# A minibinder for a Nocardia MarR family transcriptional regulator

Target sequence: MRPNLDHQAAATALGVNRTDLRCLEVLVRGESTPGALAAELGLTSGSVTTMLDRLAKLGHVARAPEPGDRRKVLVRVTPETMAEVWQIYGPIAQEGAAEMDAYTGDQLRTILDFLTRSRALQQRHRERISALPKTIRGANS

Starting binder: MSKEELREIRKKAYVELLLQIGRYIFGDDDDDDEEDIVAMAKMIVMAAARIRKDITEDDLEEMLELIDEAV

All structures and binding effects described here are computed, not measured.

## Binder helices 1 and 2

Step 1 applies R10V + F26Y + M43R to the starting binder. Arg10 forms a salt bridge with the target's Asp101, Phe26 touches its His7, and Met43 lies among its Leu24, Val28, Val85 and Tyr89. The variant comes out far behind in the prediction and cannot be placed reliably. Burying a charge at position 43 is a plausible cause.

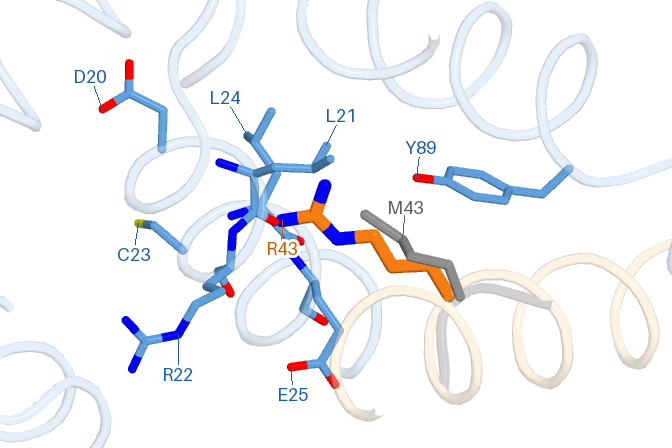
M43R overlaid on the earlier pose near target Leu24, Glu25 and Tyr89, with the old side chain gray, the new orange and the target blue. These views use one predicted model apiece and draw its polar contacts as dashes; the description keeps to bonds found in a majority of the models.

Step 2, again from the start, is A13T + Y14F + D29E. Ala13 grazes the target's Met100, Tyr14 hydrogen-bonds to its Ala93 backbone, and Asp29 brushes its Arg126. The modelled interface improves, making this the best design so far. Thr13 and Phe14 both meet target Met100, and Glu29 pairs with target Arg2. Nonpolar contact may matter more here than the hydroxyl's bond.

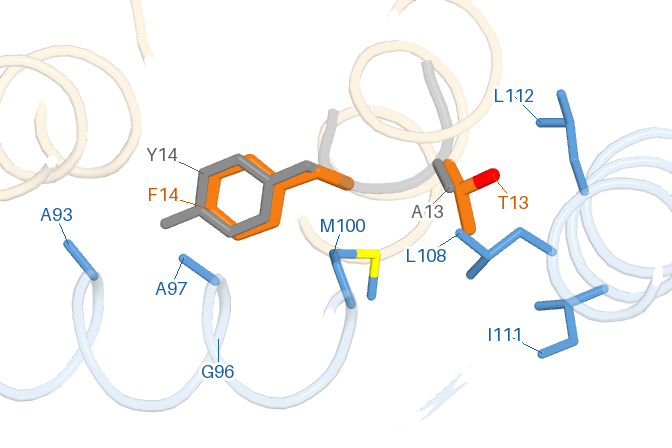
Y14F and A13T beside target Gly96, Ala97 and Met100.

Step 3 tries F14Y + R23W + E35F. Phe14 covers target Gly96, Ala97 and Met100, Arg23 adjoins target Arg119, and Glu35 pairs with target Arg22. This set is inferior by the score and is dropped. Tyr14 regains its hydrogen bond and Trp23 bonds to target Gln122, but Phe35 loses the salt bridge, possibly the costlier change.

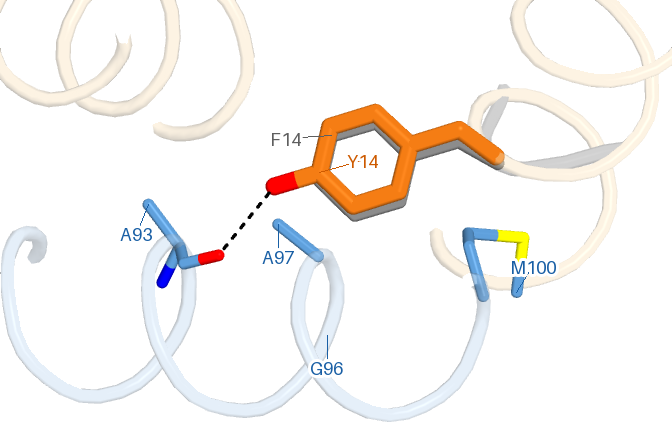
F14Y with target Ala93, Gly96, Ala97 and Met100.

In step 4, R10S + F14N + G27D + E29D replaces both Arg10 and Phe14, which flank target Met100, along with loop residues Gly27 and Glu29 near target Arg2. The replacements are predicted to diminish binding sharply, with no dependable pose, and are discarded. Two small polar side chains probably leave Met100 poorly covered.

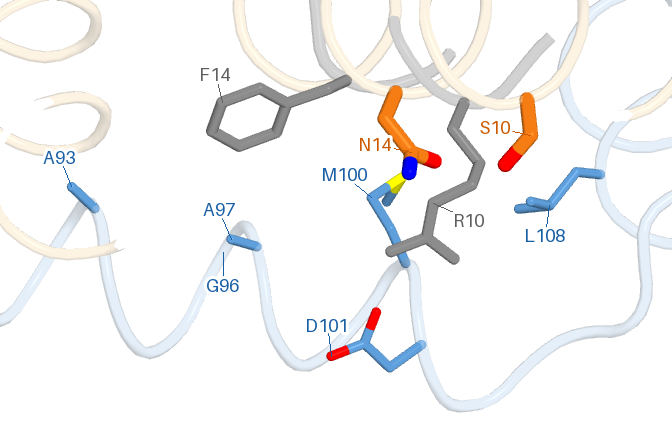
R10S and F14N overlaid on the earlier pose near target Met100 and Asp101.

Step 5 makes E35D + A39P + I51P in helix 2, where Glu35, Ala39 and Ile51 touch the target's Arg22, Glu25 and Gly90, respectively. The modelled interface deteriorates, so none is kept. The shorter Asp35 hardly reaches Arg22, and Pro51 loses contact. Pro39 still meets the target, but prolines likely strain the helix.

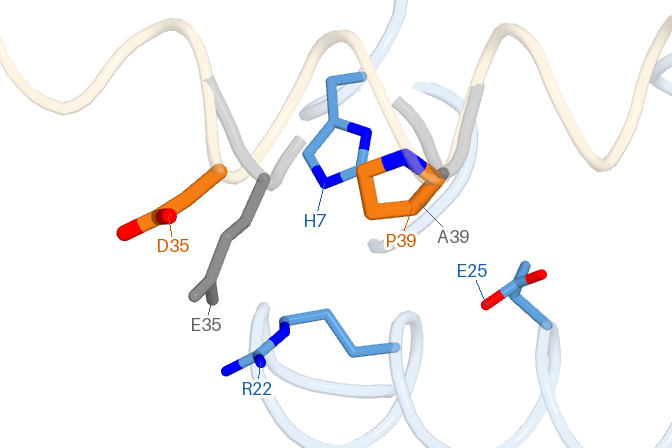
A39P and E35D near target Arg22 and Glu25.

## Around target Arg119 and Arg18

Step 6 is E16D + M40E + R52I. Glu16 lies along target Leu112 and Leu115 and pairs with Arg119, Met40 has no stable partner, and Arg52 pairs with target Asp101. The prediction hardly moves, and the best design so far stands. Asp16 retains its salt bridge. Ile52 cannot, suggesting that this pair is dispensable.

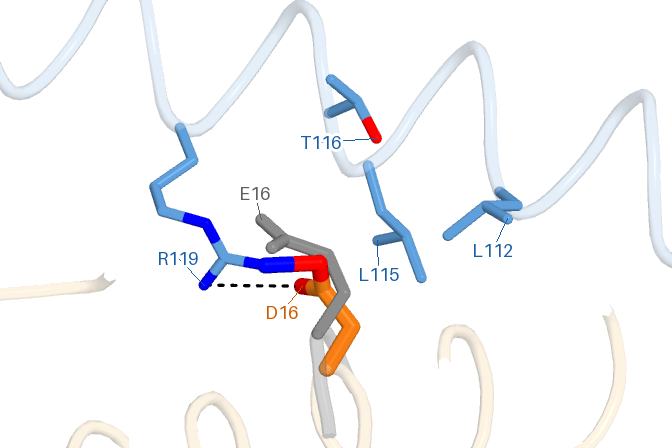
E16D with target Leu112, Leu115 and Arg119.

Step 7 combines L6D + I9V + E16F + I44F. On the target, Leu6 skims Gly105, Ile9 touches Leu108, Glu16 pairs with Arg119, and Ile44 meets Tyr89, Ile92 and Ala93. By the score the result is far inferior, and it is rejected. Asp6 gains a salt bridge to target Arg109, but Phe16 forfeits the one to Arg119, and Phe44 loses Ala93. Lost charge pairing or aromatic bulk could be responsible.

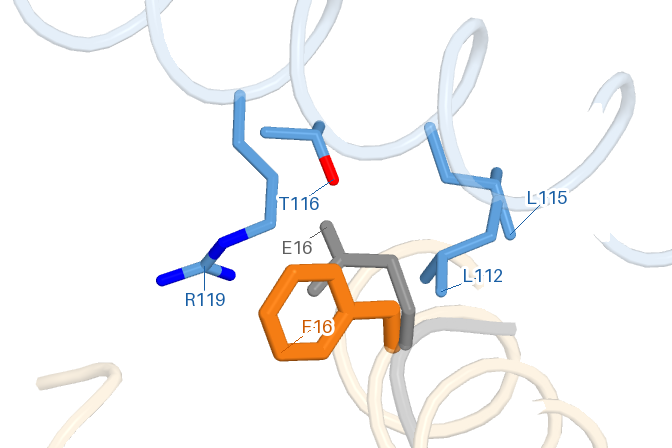
E16F against target Leu112, Leu115, Thr116 and Arg119.

Step 8 introduces R23Y + D36S + A70E. Arg23 and, faintly, Ala70 touch target Arg119, while Asp36 pairs with target Arg18. The variant draws level in the prediction and is not adopted. Tyr23 removes a like-charge contact and Glu70 pairs with Arg119, perhaps offsetting the salt bridge that Ser36 loses.

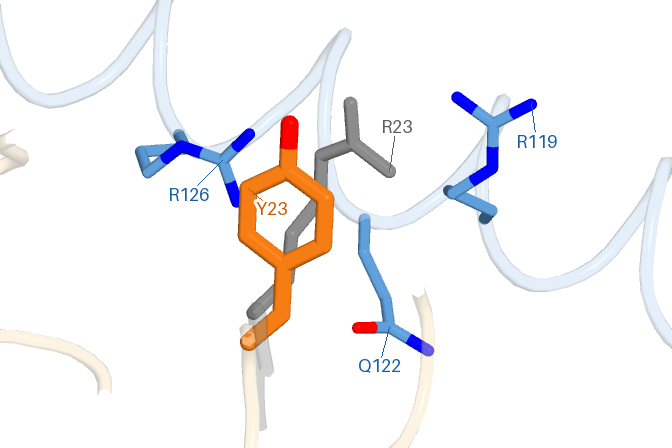
R23Y near target Arg119 and Arg126.

Step 9 tests Q20N + D36E + R50E. Gln20 hydrogen-bonds to the target's Leu115 backbone, Asp36 pairs with its Arg18, and Arg50 leans on its Trp86. Predicted binding is about unchanged, so nothing carries forward. Asn20 loses the hydrogen bond, but Glu36 and Glu50 keep those partners, which may explain the tolerance.

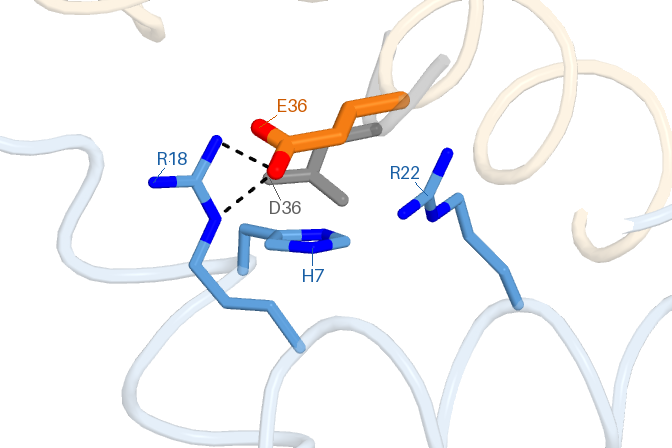
D36E beside target His7, Arg18 and Arg22.

For step 10, the replacements are Q20K + F26L + M46L. Gln20 bonds to target Leu115, Phe26 touches target Asp6 and His7, and Met46 spans target Val28 and Arg29. The score stays similar and the set is left aside. Lys20 loses the bond, Leu26 keeps only His7 and Leu46 only Arg29, so the lost contacts appear to contribute little.

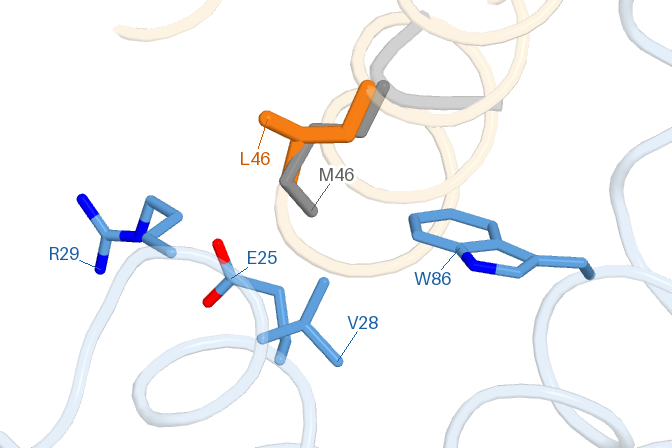
M46L near target Val28 and Arg29.

Step 11 makes R10Q + D36N + M40Y. Arg10 and Asp36 pair with target Asp101 and Arg18, and Met40 lacks a lasting contact. The modelled interface holds steady, and the best design so far remains. Both salt bridges vanish, yet Gln10 still touches target Met100 and Leu108. Since valine and serine appear in much poorer variants, length may matter more than charge at position 10.

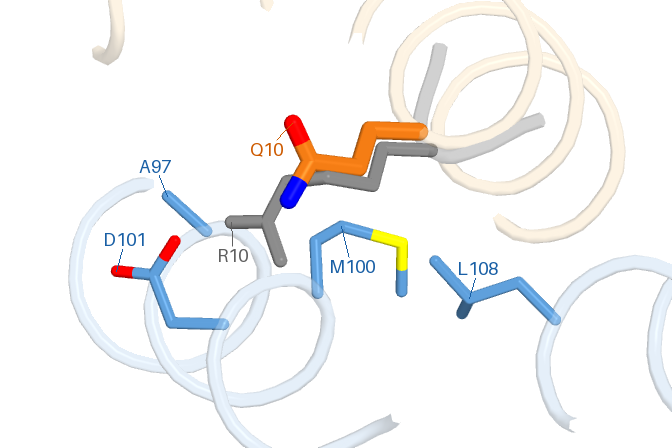
R10Q with target Met100, Asp101 and Leu108.

## The acidic loop and helix 2

Step 12 is L6E + D32E + E35K. Leu6 lightly contacts target Gly105, Asp32 bonds through its backbone to target Arg18, and Glu35 pairs with target Arg22. The combination is predicted to boost binding and is carried forward. Glu6 settles against Gly105, and Glu32 takes over the Arg22 salt bridge. That handover may be why Lys35 is tolerated.

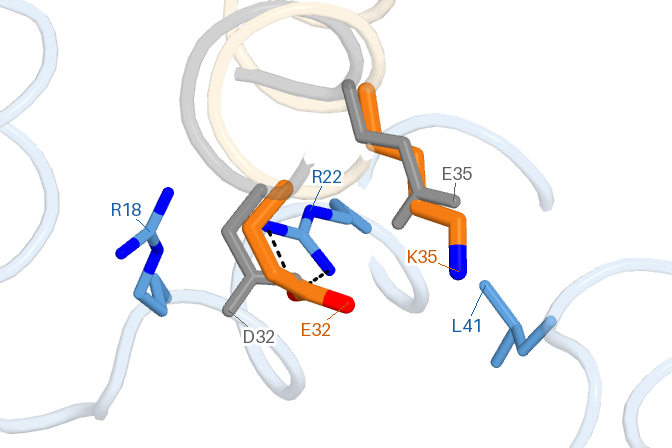
D32E and E35K near target Arg18 and Arg22.

Step 13 brings L18A + D36E + M40I + A48Y. Leu18 has no regular target contact, Asp36 pairs with target Arg18 and Arg22, Met40 touches target His7, and Ala48 grazes target Ala93. This variant comes out ahead in the prediction, becoming the best design so far. Ile40 meets target Ala10 and Leu21, Glu36 adds Leu21 while keeping Arg18, and Tyr48 reaches target Ala97. Broader nonpolar contact likely helps, though no replacement is isolated.

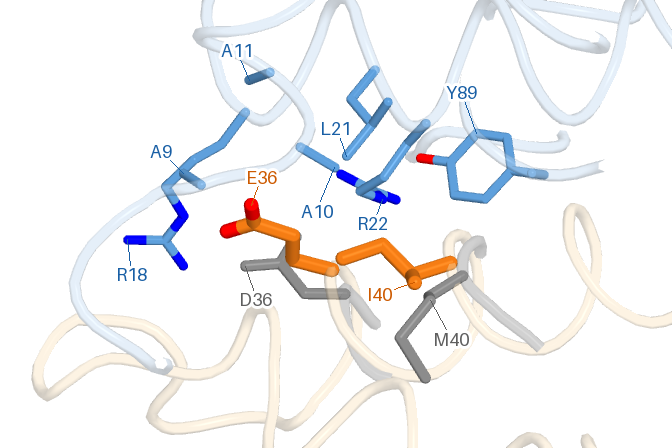
D36E and M40I among target Ala10, Arg18 and Leu21.

Step 14 applies D33A + M43L + V45A. Asp33 brushes target Arg18, Met43 nestles among target Leu24, Glu25, Val28 and Tyr89, and Val45 makes no steady contact. The modelled interface deteriorates and the changes are dropped. Leu43 no longer reaches Leu24, suggesting that methionine's length and flexibility suit this site.

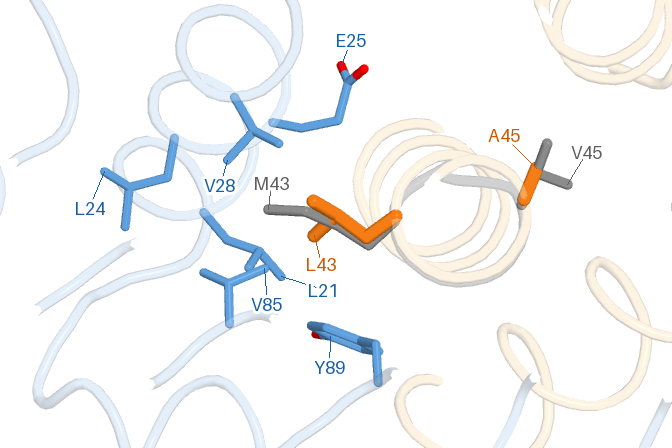
M43L and V45A, with target Leu24, Val28 and Tyr89.

Step 15 tries L19R + R23K + D31N + D33W. Leu19 rests on target Arg119, Arg23 sits near target Arg126, and Asp31 and Asp33 skim target Arg18. Predicted binding diminishes greatly, so the set is discarded. Trp33 gains contacts and Asn31 bonds to Arg126, but Arg19 now faces Arg119. Adding positive charge and removing acids probably suits this arginine-rich surface poorly.

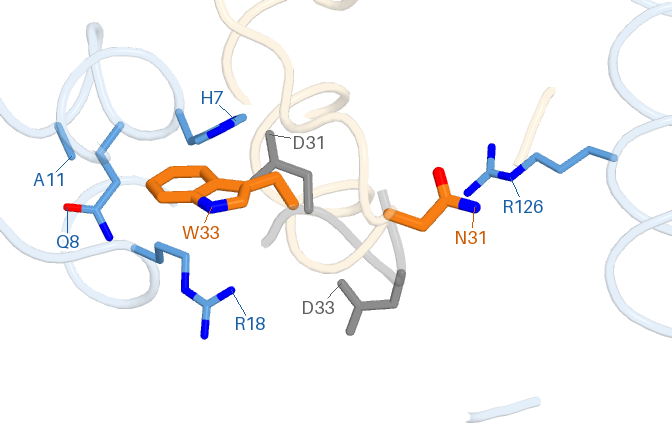
D33W and D31N near target His7, Arg18 and Arg126, with the old binder overlaid on the new pose.

Step 16 makes Q20F + Y24R + E34K. Gln20 grazes target Leu115, Tyr24 has no stable partner, and Glu34 pairs with target Arg126. The variant falls far behind in the prediction and is not kept. Phe20 finds no partner, Arg24 approaches target Arg18, and Lys34 loses the salt bridge. Charge repulsion again seems likely.

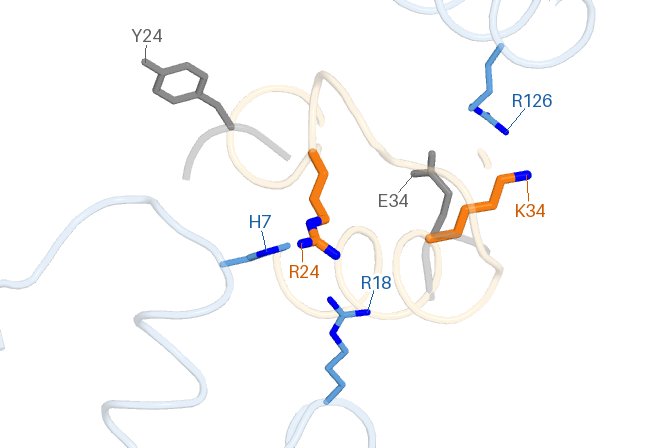
Y24R and E34K near target Arg18 and Arg126, with the old binder overlaid on the new pose.

Step 17 is A39L + R52V + L64F. Ala39 sits against target Arg22 and Glu25, Arg52 brushes target Ala97 and Asp101, and Leu64 touches target Arg29. The result is inferior by the score and is set aside. Phe64 keeps Arg29 and Val52 loses contact. Leu39, though larger, loses Glu25, perhaps because its bulk shifts the helix.

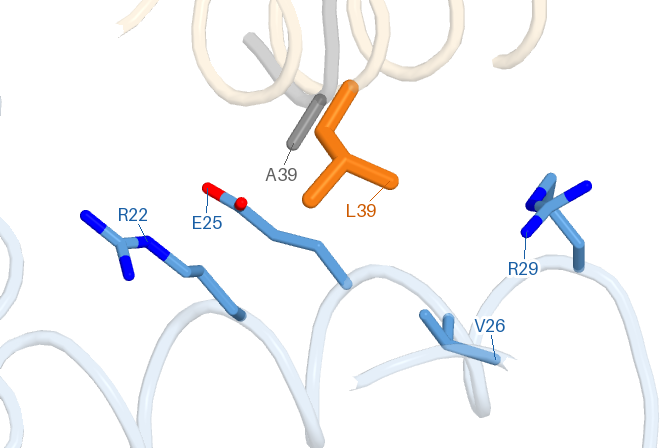
A39L beside target Arg22 and Glu25.

## The whole interface

The best design overall comes from step 13 and carries L6E + A13T + Y14F + L18A + D29E + D32E + E35K + D36E + M40I + A48Y. It is far superior to the start by the score, with a confidently modelled interface.

Final binder: MSKEEEREIRKKTFVELALQIGRYIFGDEDDEDEKEIVAIAKMIVMAYARIRKDITEDDLEEMLELIDEAV

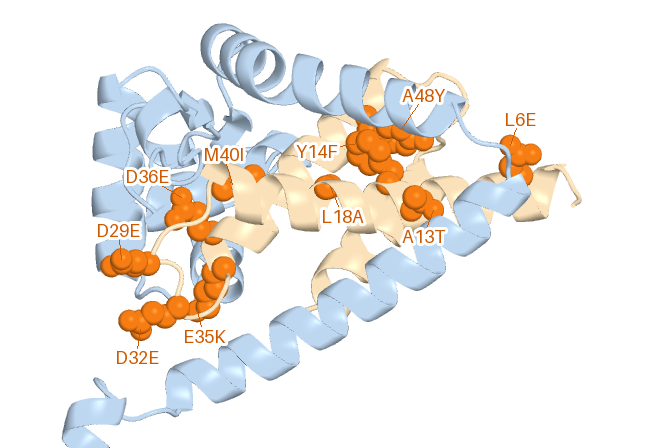
The final complex, with the target pale blue, the binder pale orange and the replaced side chains as orange spheres.

The predictions favor nonpolar coverage by two binder helices, although grouped replacements leave individual contributions uncertain. In helix 1, Phe14 and a long side chain at position 10 cover the target's Met100, aided by Thr13 and Leu17. In helix 2, flexible Met43 fits the target's Leu24, Val28 and Tyr89, with Ile40, Ile44 and Tyr48 extending the contact and small Ala39 allowing close approach.

Around this core, the predictions favor acids facing the target's arginines: Glu16 at Arg119, Glu34 at Arg126 and, less critically, Glu36 at Arg18. They argue against added positive charge at binder positions 19, 24 and 34, arginine at 43, small polar residues at 10 and 14, and prolines in helix 2.